# Side-chain swaps in a nanobody against a TIM barrel protein

A tryptophan, carrying the largest of the standard side chains, sits in a loop at this site on a xylose isomerase-like TIM barrel domain-containing protein from a Verrucomicrobiota bacterium. The binder modelled against it was a nanobody of 119 residues. Every structure and every effect on binding described here was computed, and none was measured.

Target sequence: MLDEIAAPHVGYWHDMGHIQIKENLGFLDHAEWLRTIAHRTIGCHMQDVNWPGQDHQPPFLGDMKLEPLTRLLPENCQIVWELSPRLSSEEVIQSRGIWKERFGE

Starting nanobody: QVQLVESGGGLVQAGGSLRLSCAASGSIGKYYVMGWYRQAPGKQRELVAAITVVGKLKYADSVKGRFTISRDNAKNTVYLQMNSLKPGDTAVYYCNLALVTYGYYPEYWGQGTQVTVSS

Predicted complex (target, then binder):
């Protein structure tokens, strides 16, 4: 699908939530997908998911085993957080703190 | 719109069994999860068991080995077979259907059925 619409400078943007939802439903293995597509991956829409499909949760405050999955992203992958606008500032601060602890920013 | 109709609750002695049913009707969509949650007085509602559109199962640790969820696709109906019931299983049990679409996750709930397990 991406290859059908890709221009020479367009890479794959991984949606952490959407792929986790597909895994939760039983359609694929998230880690295996990340390994398979890594050579084309240039960016990631970062989020957590409350099982089975409540996406846009703050990283580390949902149900995903997020750290091992995130470490499968390529070294130069651009990460953009996709959070629900309904989150409290306390939740965002907590999530950002855990992220900094695990990844250094 | 989805409607869920539960049945099968009641009063049972510890060690006994009950079978819950939940029939779904309406615009169910292609990707969904059906399951059962329960809520005891003074406690939060918790997942008991769920089954996905492809048949992947999920159980709460507290019910593994005692409860079995299954589905009849022709009737859009899920069943919860509850064996070896304990007084701690006493709760209102709610059928749930979650439509899984990216960025939009409507959930539908039954009205609940009381399960009471006596010593």
């Amino acid at each position: 699908m991406l290859d059908e619409i890709a221009a020479p400078h367009v890479g794959y943007w991984h949606d952490m939530g959407h792929i986790q939802i597909k895994e939760n439903l039983g359609f694929l293995d998230h880690a295996e997908w990340l390994r398979t597509i890594a050579h084309r991956t240039i960016g990631c829409h970062m989020q957590d998911v409350n099982w089975p499909g409540q996406d846009h949760q703050p990283p580390f405050l949902g149900d995903m085993k997020l750290e091992p999955l995130t470490r499968l992203l390529p070294e130069n992958c651009q990460i953009v957080w996709e959070l629900s606008p309904r989150l409290s500032s306390e939740e965002v601060i907590q999530s950002r703190g855990i992220w900094k602890e695990r990844f250094g920013e | 719109q989805v409607q869920l109709v539960e049945s099968g609750g009641g009063l049972v002695q510890a060690g006994g069994s009950l079978r819950l049913s939940c029939a779904a009707s309406g615009s169910i969509g292609k990707y969904y999860v059906m399951g059962w949650y329960r809520q005891a007085p003074g406690k939060q509602r918790e997942l008991v068991a769920a089954i996905t559109v492809v048949g992947k199962l999920k159980y709460a640790d507290s019910v593994k080995g005692r409860f079995t969820i299954s589905r009849d696709n022709a009737k859009n109906t899920v069943y919860l077979q509850m064996n070896s019931l304990k007084p701690g299983d006493t709760a209102v049990y709610y059928c749930n259907l979650a439509l899984v679409t990216y960025g939009y996750y409507p959930e539908y709930w039954g009205q609940g059925t009381q399960v009471t397990v006596s010593s």

Residues are numbered sequentially along each chain, without an antibody numbering scheme. In the starting model, the nanobody's Val33, Leu47, Ala50 and Lys58 surrounded that tryptophan, the target's Trp51. CDR1 and CDR2 met the target's Leu25, Gly26 and Phe27, where a helix gives way to a loop. CDR3 reached the target's helical His18 and Ile21 and its loop residues Gly53 to Asp55.

At each step, a script changed one or more nanobody residues in the current lead, the best design up to that point, and the variant was compared with that lead.

## Step 1: Lys58Met

Replacing Lys58 in CDR2 with methionine led to a predicted loss in binding. Both side chains lay against the target's Trp51, so the contacts do not explain the difference. Lysine offers a positive charge as well as a hydrocarbon stem, and that charge may suit the electron-rich indole ring. Lys58 stayed.

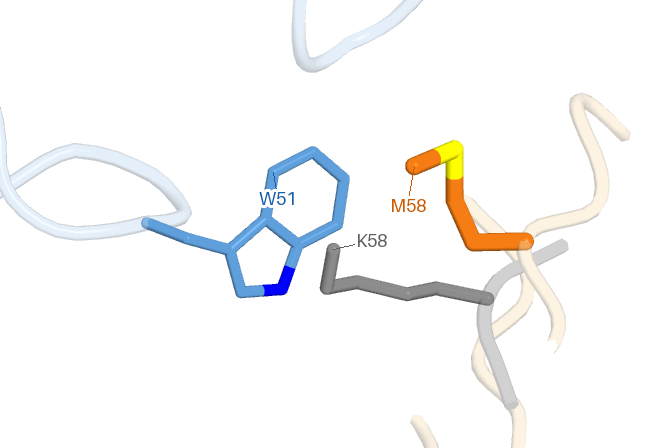
Lys58Met beside the target's Trp51, with the old side chain in gray, the new one in orange and the target in blue. Each close-up shows one of several predicted models, with close polar atoms joined by dashes; the text goes by what most predictions agree on, which may be fewer bonds.

## Step 2: Thr52Ser

With serine in place of Thr52 in CDR2, predicted affinity was about the same. Either residue touched the target's Leu25 and made a hydrogen bond to its backbone. Serine keeps threonine's hydroxyl and lacks only a methyl group, which apparently added little here. The swap was not adopted.

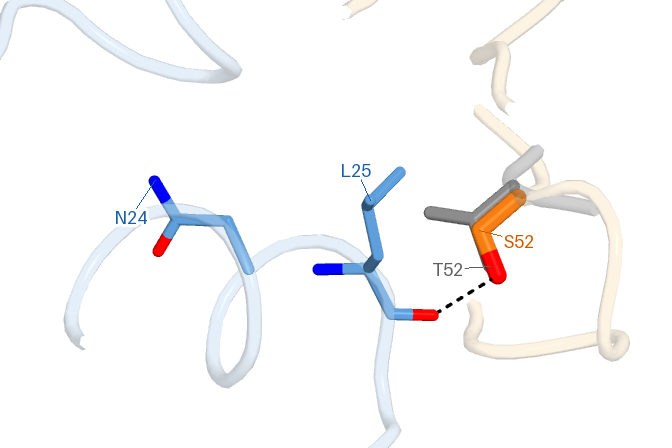
Thr52Ser near the target's Asn24 and Leu25.

## Step 3: Tyr32Phe, Tyr102Asn and Tyr105Lys

Swapping Tyr32 in CDR1 for phenylalanine, and Tyr102 and Tyr105 in CDR3 for asparagine and lysine, left predicted binding essentially level. Position 32 grazed the target's Leu25 before and after. Tyr102 had rested on the target's His18 and Ile21, whereas asparagine only brushed His18.

Lys105 kept the contact with the target's Gly53, gave up Gln54 and formed a salt bridge with Asp55, while the backbone of the nanobody's Gly103 lost its hydrogen bond to that aspartate. The new charge pair may have offset the losses, but the effects cannot be separated. None of these swaps was kept.

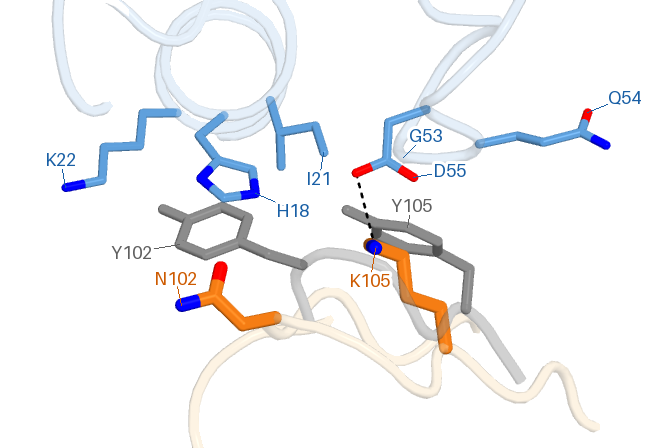
Tyr102Asn and Tyr105Lys with the target's His18, Ile21, Lys22 and Gly53 to Asp55.

## Step 4: Tyr31Gln, Thr52Ile and Tyr102Lys

The combination of Tyr31Gln in CDR1, Thr52Ile in CDR2 and Tyr102Lys in CDR3 produced a large predicted loss. The variant could not be placed reliably on the target, leaving no new contacts to read. It had removed the ring that met the target's Phe27, the hydroxyl that bonded to Leu25 and the ring against His18 and Ile21. No single swap could be blamed, and the lead stood.

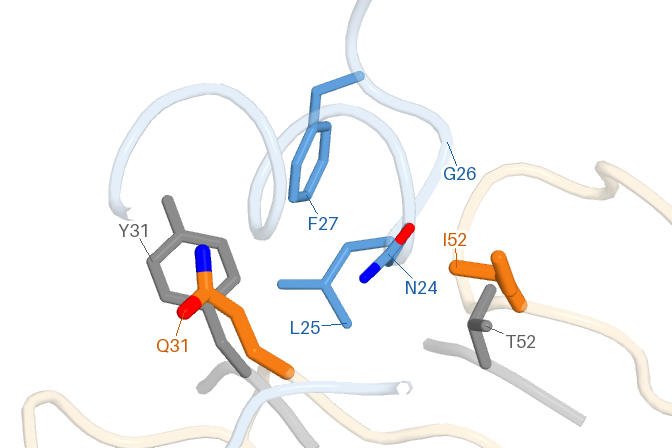
Tyr31Gln and Thr52Ile near the target's Asn24, Leu25, Gly26 and Phe27.

## Step 5: Val100Ala

Predicted binding was weaker when Val100 in CDR3 became alanine. Valine had sat against the target's Leu25, but alanine made only glancing contact with Leu25 and Ile21. The nanobody's Tyr102 also came away from Ile21. The shorter side chain probably left this hydrophobic patch less well covered, and valine was retained.

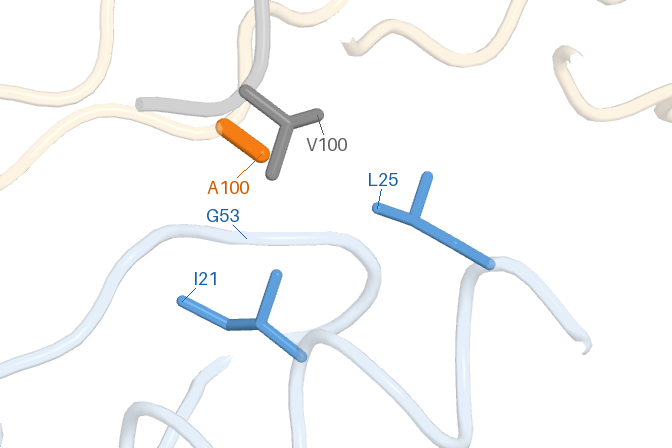
Val100Ala among the target's Ile21, Leu25 and Gly53.

## Step 6: Pro106Ala

Changing Pro106 in CDR3 to alanine brought a predicted gain. Neither residue touched the target consistently. Elsewhere, the nanobody's Tyr102 lost contact with the target's Ile21, and Gly103 lost its hydrogen bond to the target's Asp55, so the contacts offer no explanation. Proline restricts the backbone, and removing it may have let the loop settle differently. This variant became the current lead.

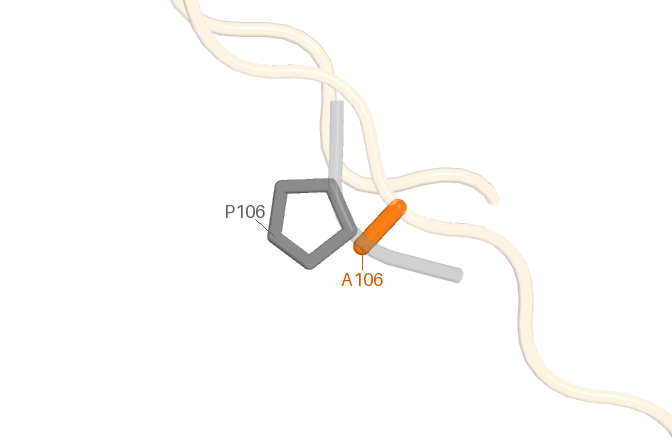
Pro106Ala, with no target residue close enough to be drawn.

## Step 7: Ala50Tyr

A tyrosine in place of Ala50 in CDR2 lowered predicted affinity. Like alanine, it contacted the target's Trp51, but the nanobody's Val33, Leu47 and Lys58 all lost their hold on that ring. Gly103 regained its hydrogen bond to the target's Asp55, which was evidently not enough. Alanine's small size probably leaves a hollow for the tryptophan, and tyrosine would fill it. Ala50 remained.

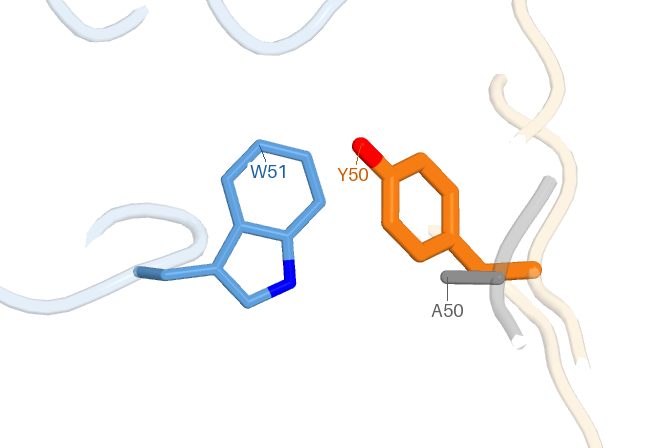
Ala50Tyr next to the target's Trp51.

## Step 8: Thr52Ile

Tried alone, Thr52Ile in CDR2 gave weaker predicted binding. Isoleucine still touched the target's Leu25 and reached Trp51 too, but it has no hydroxyl, and the hydrogen bond to the Leu25 backbone disappeared. So did the bond from the nanobody's Lys56 to the backbone of the target's Glu23. Extra hydrophobic contact seemed a poor trade for these polar links, and the swap was dropped.

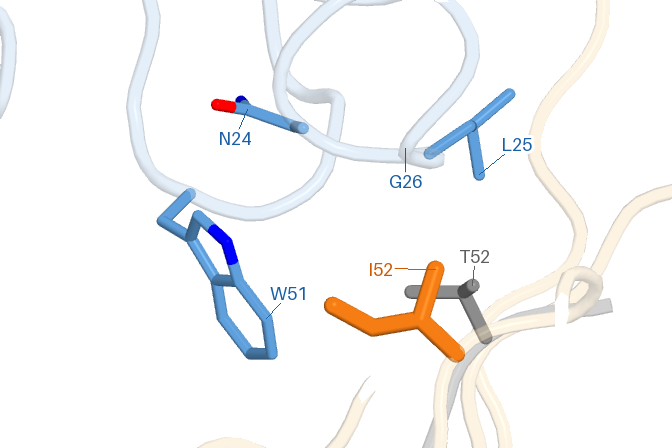
Thr52Ile with the target's Asn24, Leu25, Gly26 and Trp51.

## Step 9: Thr52Ser

Thr52Ser, now made in the lead carrying Ala106, raised predicted affinity. Serine preserved both the contact with the target's Leu25 and the hydrogen bond to its backbone, and the nanobody's Lys56 gained contact with that leucine. The smaller residue may have let CDR2 fit more closely. The same swap had been neutral in step 2, so its value appeared to depend on the rest of the design. Ser52 joined Ala106 in the current lead.

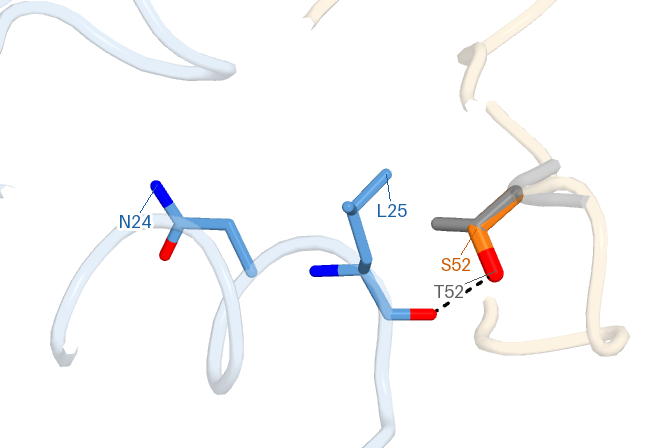
Thr52Ser beside the target's Asn24 and Leu25.

## Step 10: Val100Ala

Repeating Val100Ala in CDR3 made no clear difference to predicted binding. In this lead, valine lay against the target's Ile21, Pro52 and Gly53, while alanine only skimmed those residues and Leu25. Meanwhile, the nanobody's Tyr102 left the target's Lys22, settled against Asp15 and Gly17, and hydrogen-bonded to Asp15. That may have made up for the thinner packing, a compensation not seen in step 5. The lead kept Val100.

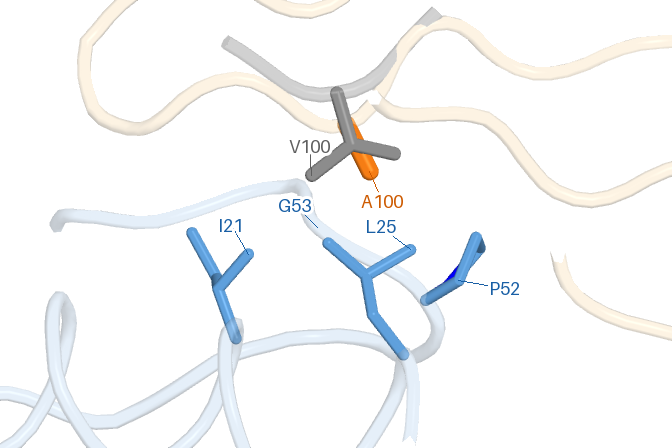
Val100Ala with the target's Ile21, Leu25, Pro52 and Gly53.

## Step 11: Tyr32Pro

A predicted loss followed the swap of Tyr32 in CDR1 for proline. The tyrosine's faint contact with the target's Leu25 vanished, though that seems too little to account for the result. Losing the aromatic ring or constraining the backbone may have altered the shape of CDR1. Proline was not taken forward.

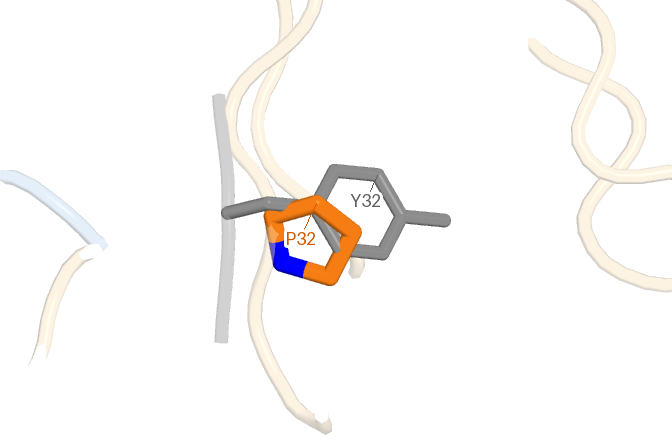
Tyr32Pro, with no target residue near enough to appear.

## Step 12: Tyr31Asp

Predicted affinity held roughly steady with aspartate replacing Tyr31 in CDR1. The tyrosine had met the target's Leu25 and Phe27, and aspartate reached only Leu25. As in step 10, the nanobody's Tyr102 traded the target's Lys22 for Gly17 and a hydrogen-bonded contact with Asp15. Either the contact with Phe27 mattered little or this shift balanced its loss. The lead was unchanged.

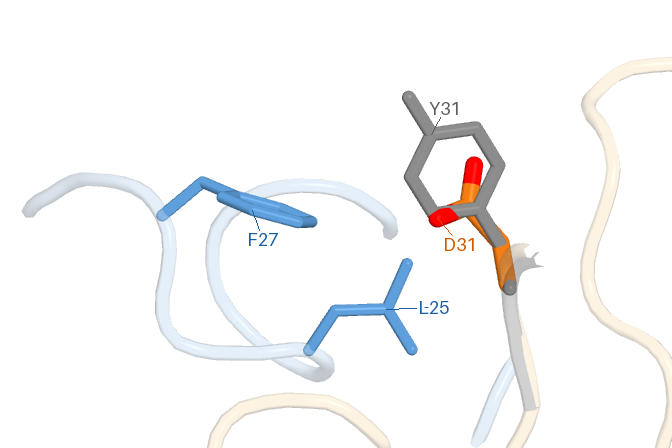
Tyr31Asp near the target's Leu25 and Phe27.

## Step 13: Ser52Ala

Trimming Ser52 in CDR2 to alanine weakened predicted binding. Alanine stayed against the target's Leu25 but could not hydrogen-bond to its backbone, and the nanobody's Lys56 slipped off that leucine. Since the two residues differ only by a hydroxyl, this was good evidence that small size alone was insufficient. Serine was kept.

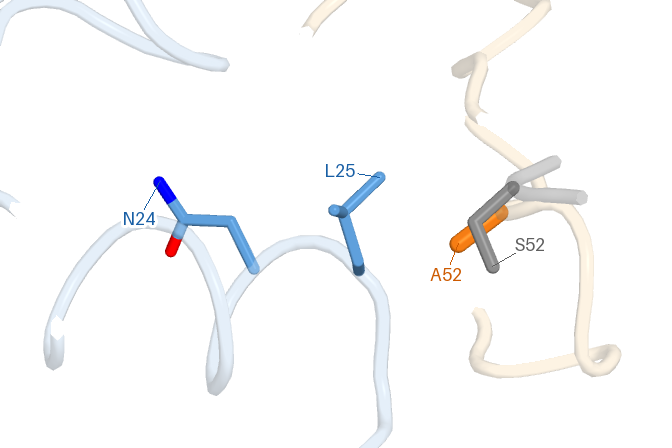
Ser52Ala beside the target's Asn24 and Leu25.

## Step 14: Tyr32Leu

Leucine in place of Tyr32 in CDR1 resulted in lower predicted affinity. Both residues merely grazed the target's Leu25, so the contacts leave this unexplained. Proline had also fared poorly here, while phenylalanine had been part of a neutral combination. That pattern suggests an aromatic ring helps support the nanobody's own loops. Tyr32 stayed.

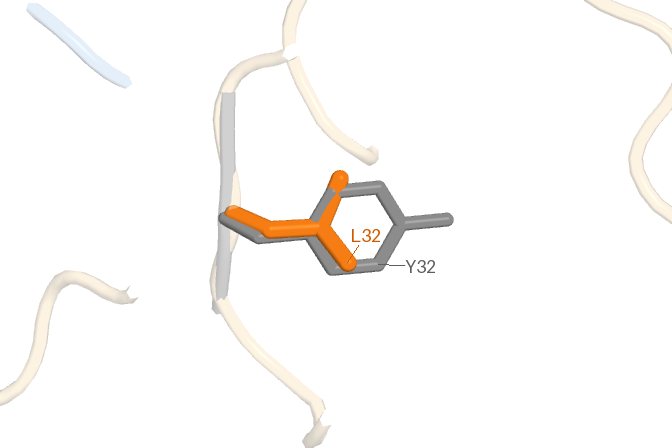
Tyr32Leu, with no target residue within drawing range.

## Step 15: Tyr31Asp, Leu99Asn and Val100Ala

Together, Tyr31Asp in CDR1 and Leu99Asn and Val100Ala in CDR3 yielded a predicted gain. Position 31 kept the target's Leu25 and released Phe27. Position 100 moved from the target's Ile21, Pro52 and Gly53 to Leu25, and position 99 had no consistent target contact as either residue. The nanobody's Tyr102 again left the target's Lys22 for Gly17 and Asp15, hydrogen-bonding to the aspartate.

That shift had also accompanied the neutral results of Tyr31Asp and Val100Ala individually, so it cannot by itself explain the gain. Leu99Asn was never tested alone, and the credit belongs to the combination. All three swaps entered the current lead.

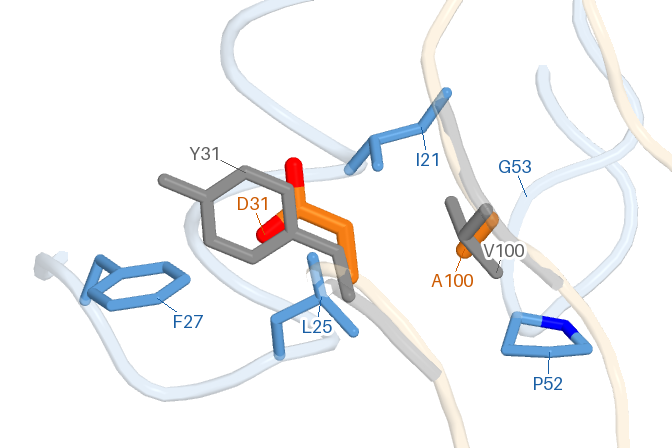
Tyr31Asp and Val100Ala with the target's Ile21, Leu25, Phe27, Pro52 and Gly53.

## Step 16: Val33Pro, Ser52Pro and Tyr105Val

Predicted binding was far weaker after Val33Pro in CDR1, Ser52Pro in CDR2 and Tyr105Val in CDR3. No dependable arrangement of the complex emerged. In the lead, Val33 had touched the target's Trp51 and Pro52, Ser52 had bonded to Leu25, and Tyr105 had covered the target's Pro52 to Gln54. The swaps removed a hydroxyl and a ring and may have distorted the backbone, but their shares of the loss are unknown. All were discarded.

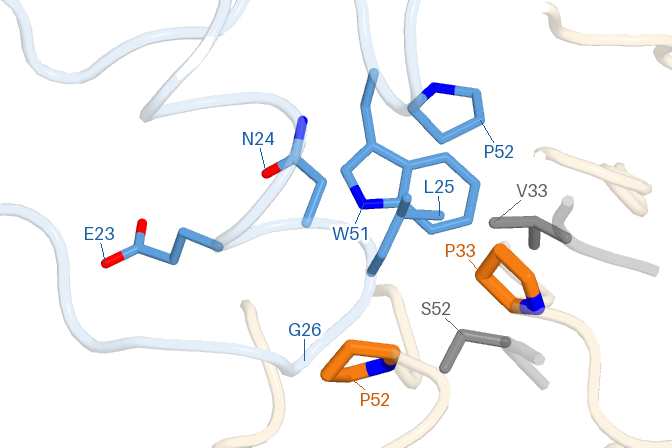
Val33Pro and Ser52Pro near the target's Glu23 to Gly26, Trp51 and Pro52.

## Step 17: Ser52Asp

Aspartate at Ser52 in CDR2 caused a steep drop in predicted affinity. The binding position became too uncertain to interpret. Serine's hydroxyl can donate a hydrogen bond, whereas a charged aspartate can only accept one. Placing that charge against the target's Leu25 and nearby backbone carbonyls would probably be costly. The lead retained serine.

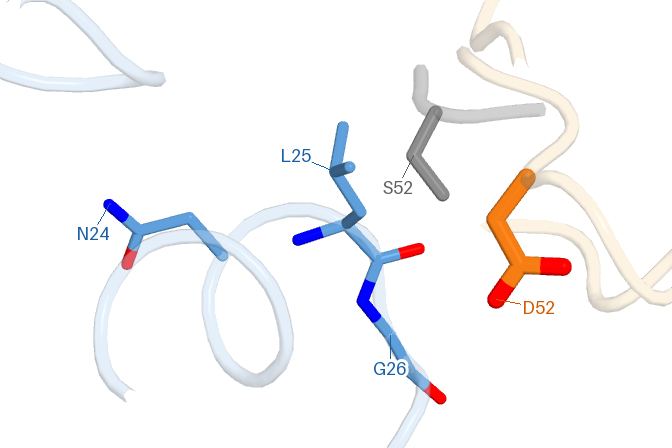
Ser52Asp with the target's Asn24, Leu25 and Gly26.

## Step 18: Tyr102Gly

Reducing Tyr102 in CDR3 to glycine ended in a large predicted loss. The variant had no convincing placement on the target. In the lead, the tyrosine had hydrogen-bonded to the target's Asp15 and Gln47 and nestled among Gly17, His18, Ile21, Asp55 and His56. Glycine supplies none of this and also loosens the loop.

Asparagine had been tolerated here in step 3, but alongside other swaps and in a design where the tyrosine was less engaged. The ring may have grown more important as the lead changed, and it was kept.

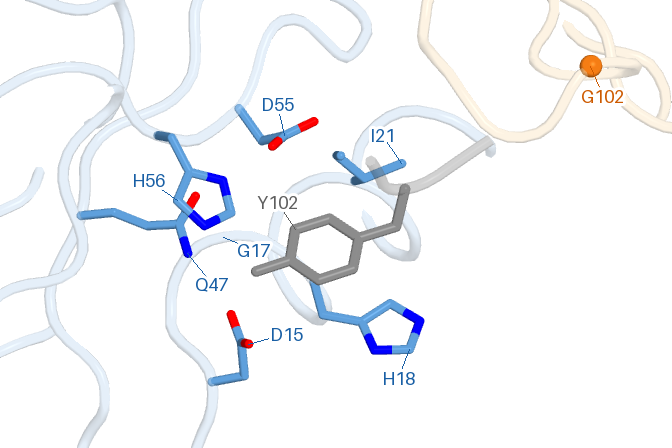
Tyr102Gly laid onto the earlier design's pose, with the target's Asp15, Gly17, His18, Ile21, Gln47, Asp55 and His56.

## The resulting nanobody

The best design was the lead from step 15, carrying Tyr31Asp, Thr52Ser, Leu99Asn, Val100Ala and Pro106Ala. Its predicted binding was far stronger than that of the starting nanobody, and its interface was modelled with confidence.

Final sequence: QVQLVESGGGLVQAGGSLRLSCAASGSIGKDYVMGWYRQAPGKQRELVAAISVVGKLKYADSVKGRFTISRDNAKNTVYLQMNSLKPGDTAVYYCNLANATYGYYAEYWGQGTQVTVSS

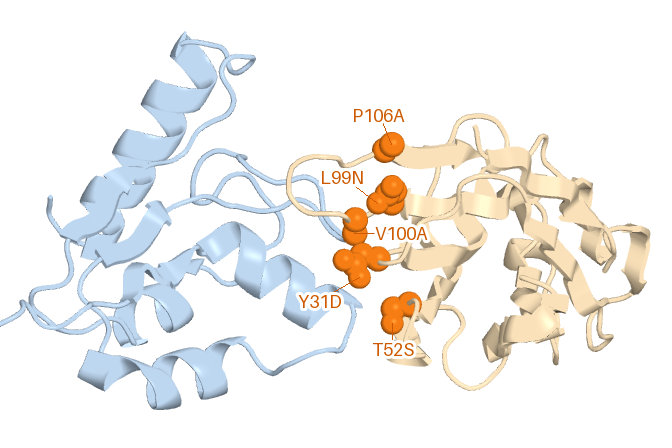
The whole final complex, with the target in pale blue, the nanobody in pale orange and the side chains that differ from the start as orange spheres.

## What this target wants from a binder

The predictions favored room for the target's Trp51, with a small residue at nanobody position 50 flanked by Val33, Leu47 and Lys58. A bulky ring at 50 and methionine at 58 were both disfavored.

At the target's Leu25, they favored a small hydroxyl-bearing side chain at nanobody position 52, preferably serine, to bond with the backbone. Alanine, isoleucine and especially aspartate were choices to avoid. Nearby, the nanobody's Lys56 bonded to the backbone of the target's Glu23, and its Val54 covered Gly26 and Phe27, though neither was varied.

In CDR3, the models favored tyrosine at 102, whose ring and hydroxyl suited the partly polar pocket around the target's Asp15, His18 and Gln47. The nanobody's Gly103 and Tyr105 held the adjoining target loop.

At the margins of the interface, the predictions favored keeping an aromatic residue at nanobody position 32 and using alanine rather than proline at 106. Asp31, Asn99 and Ala100 were favored as a set, with no evidence that any one of them would help alone.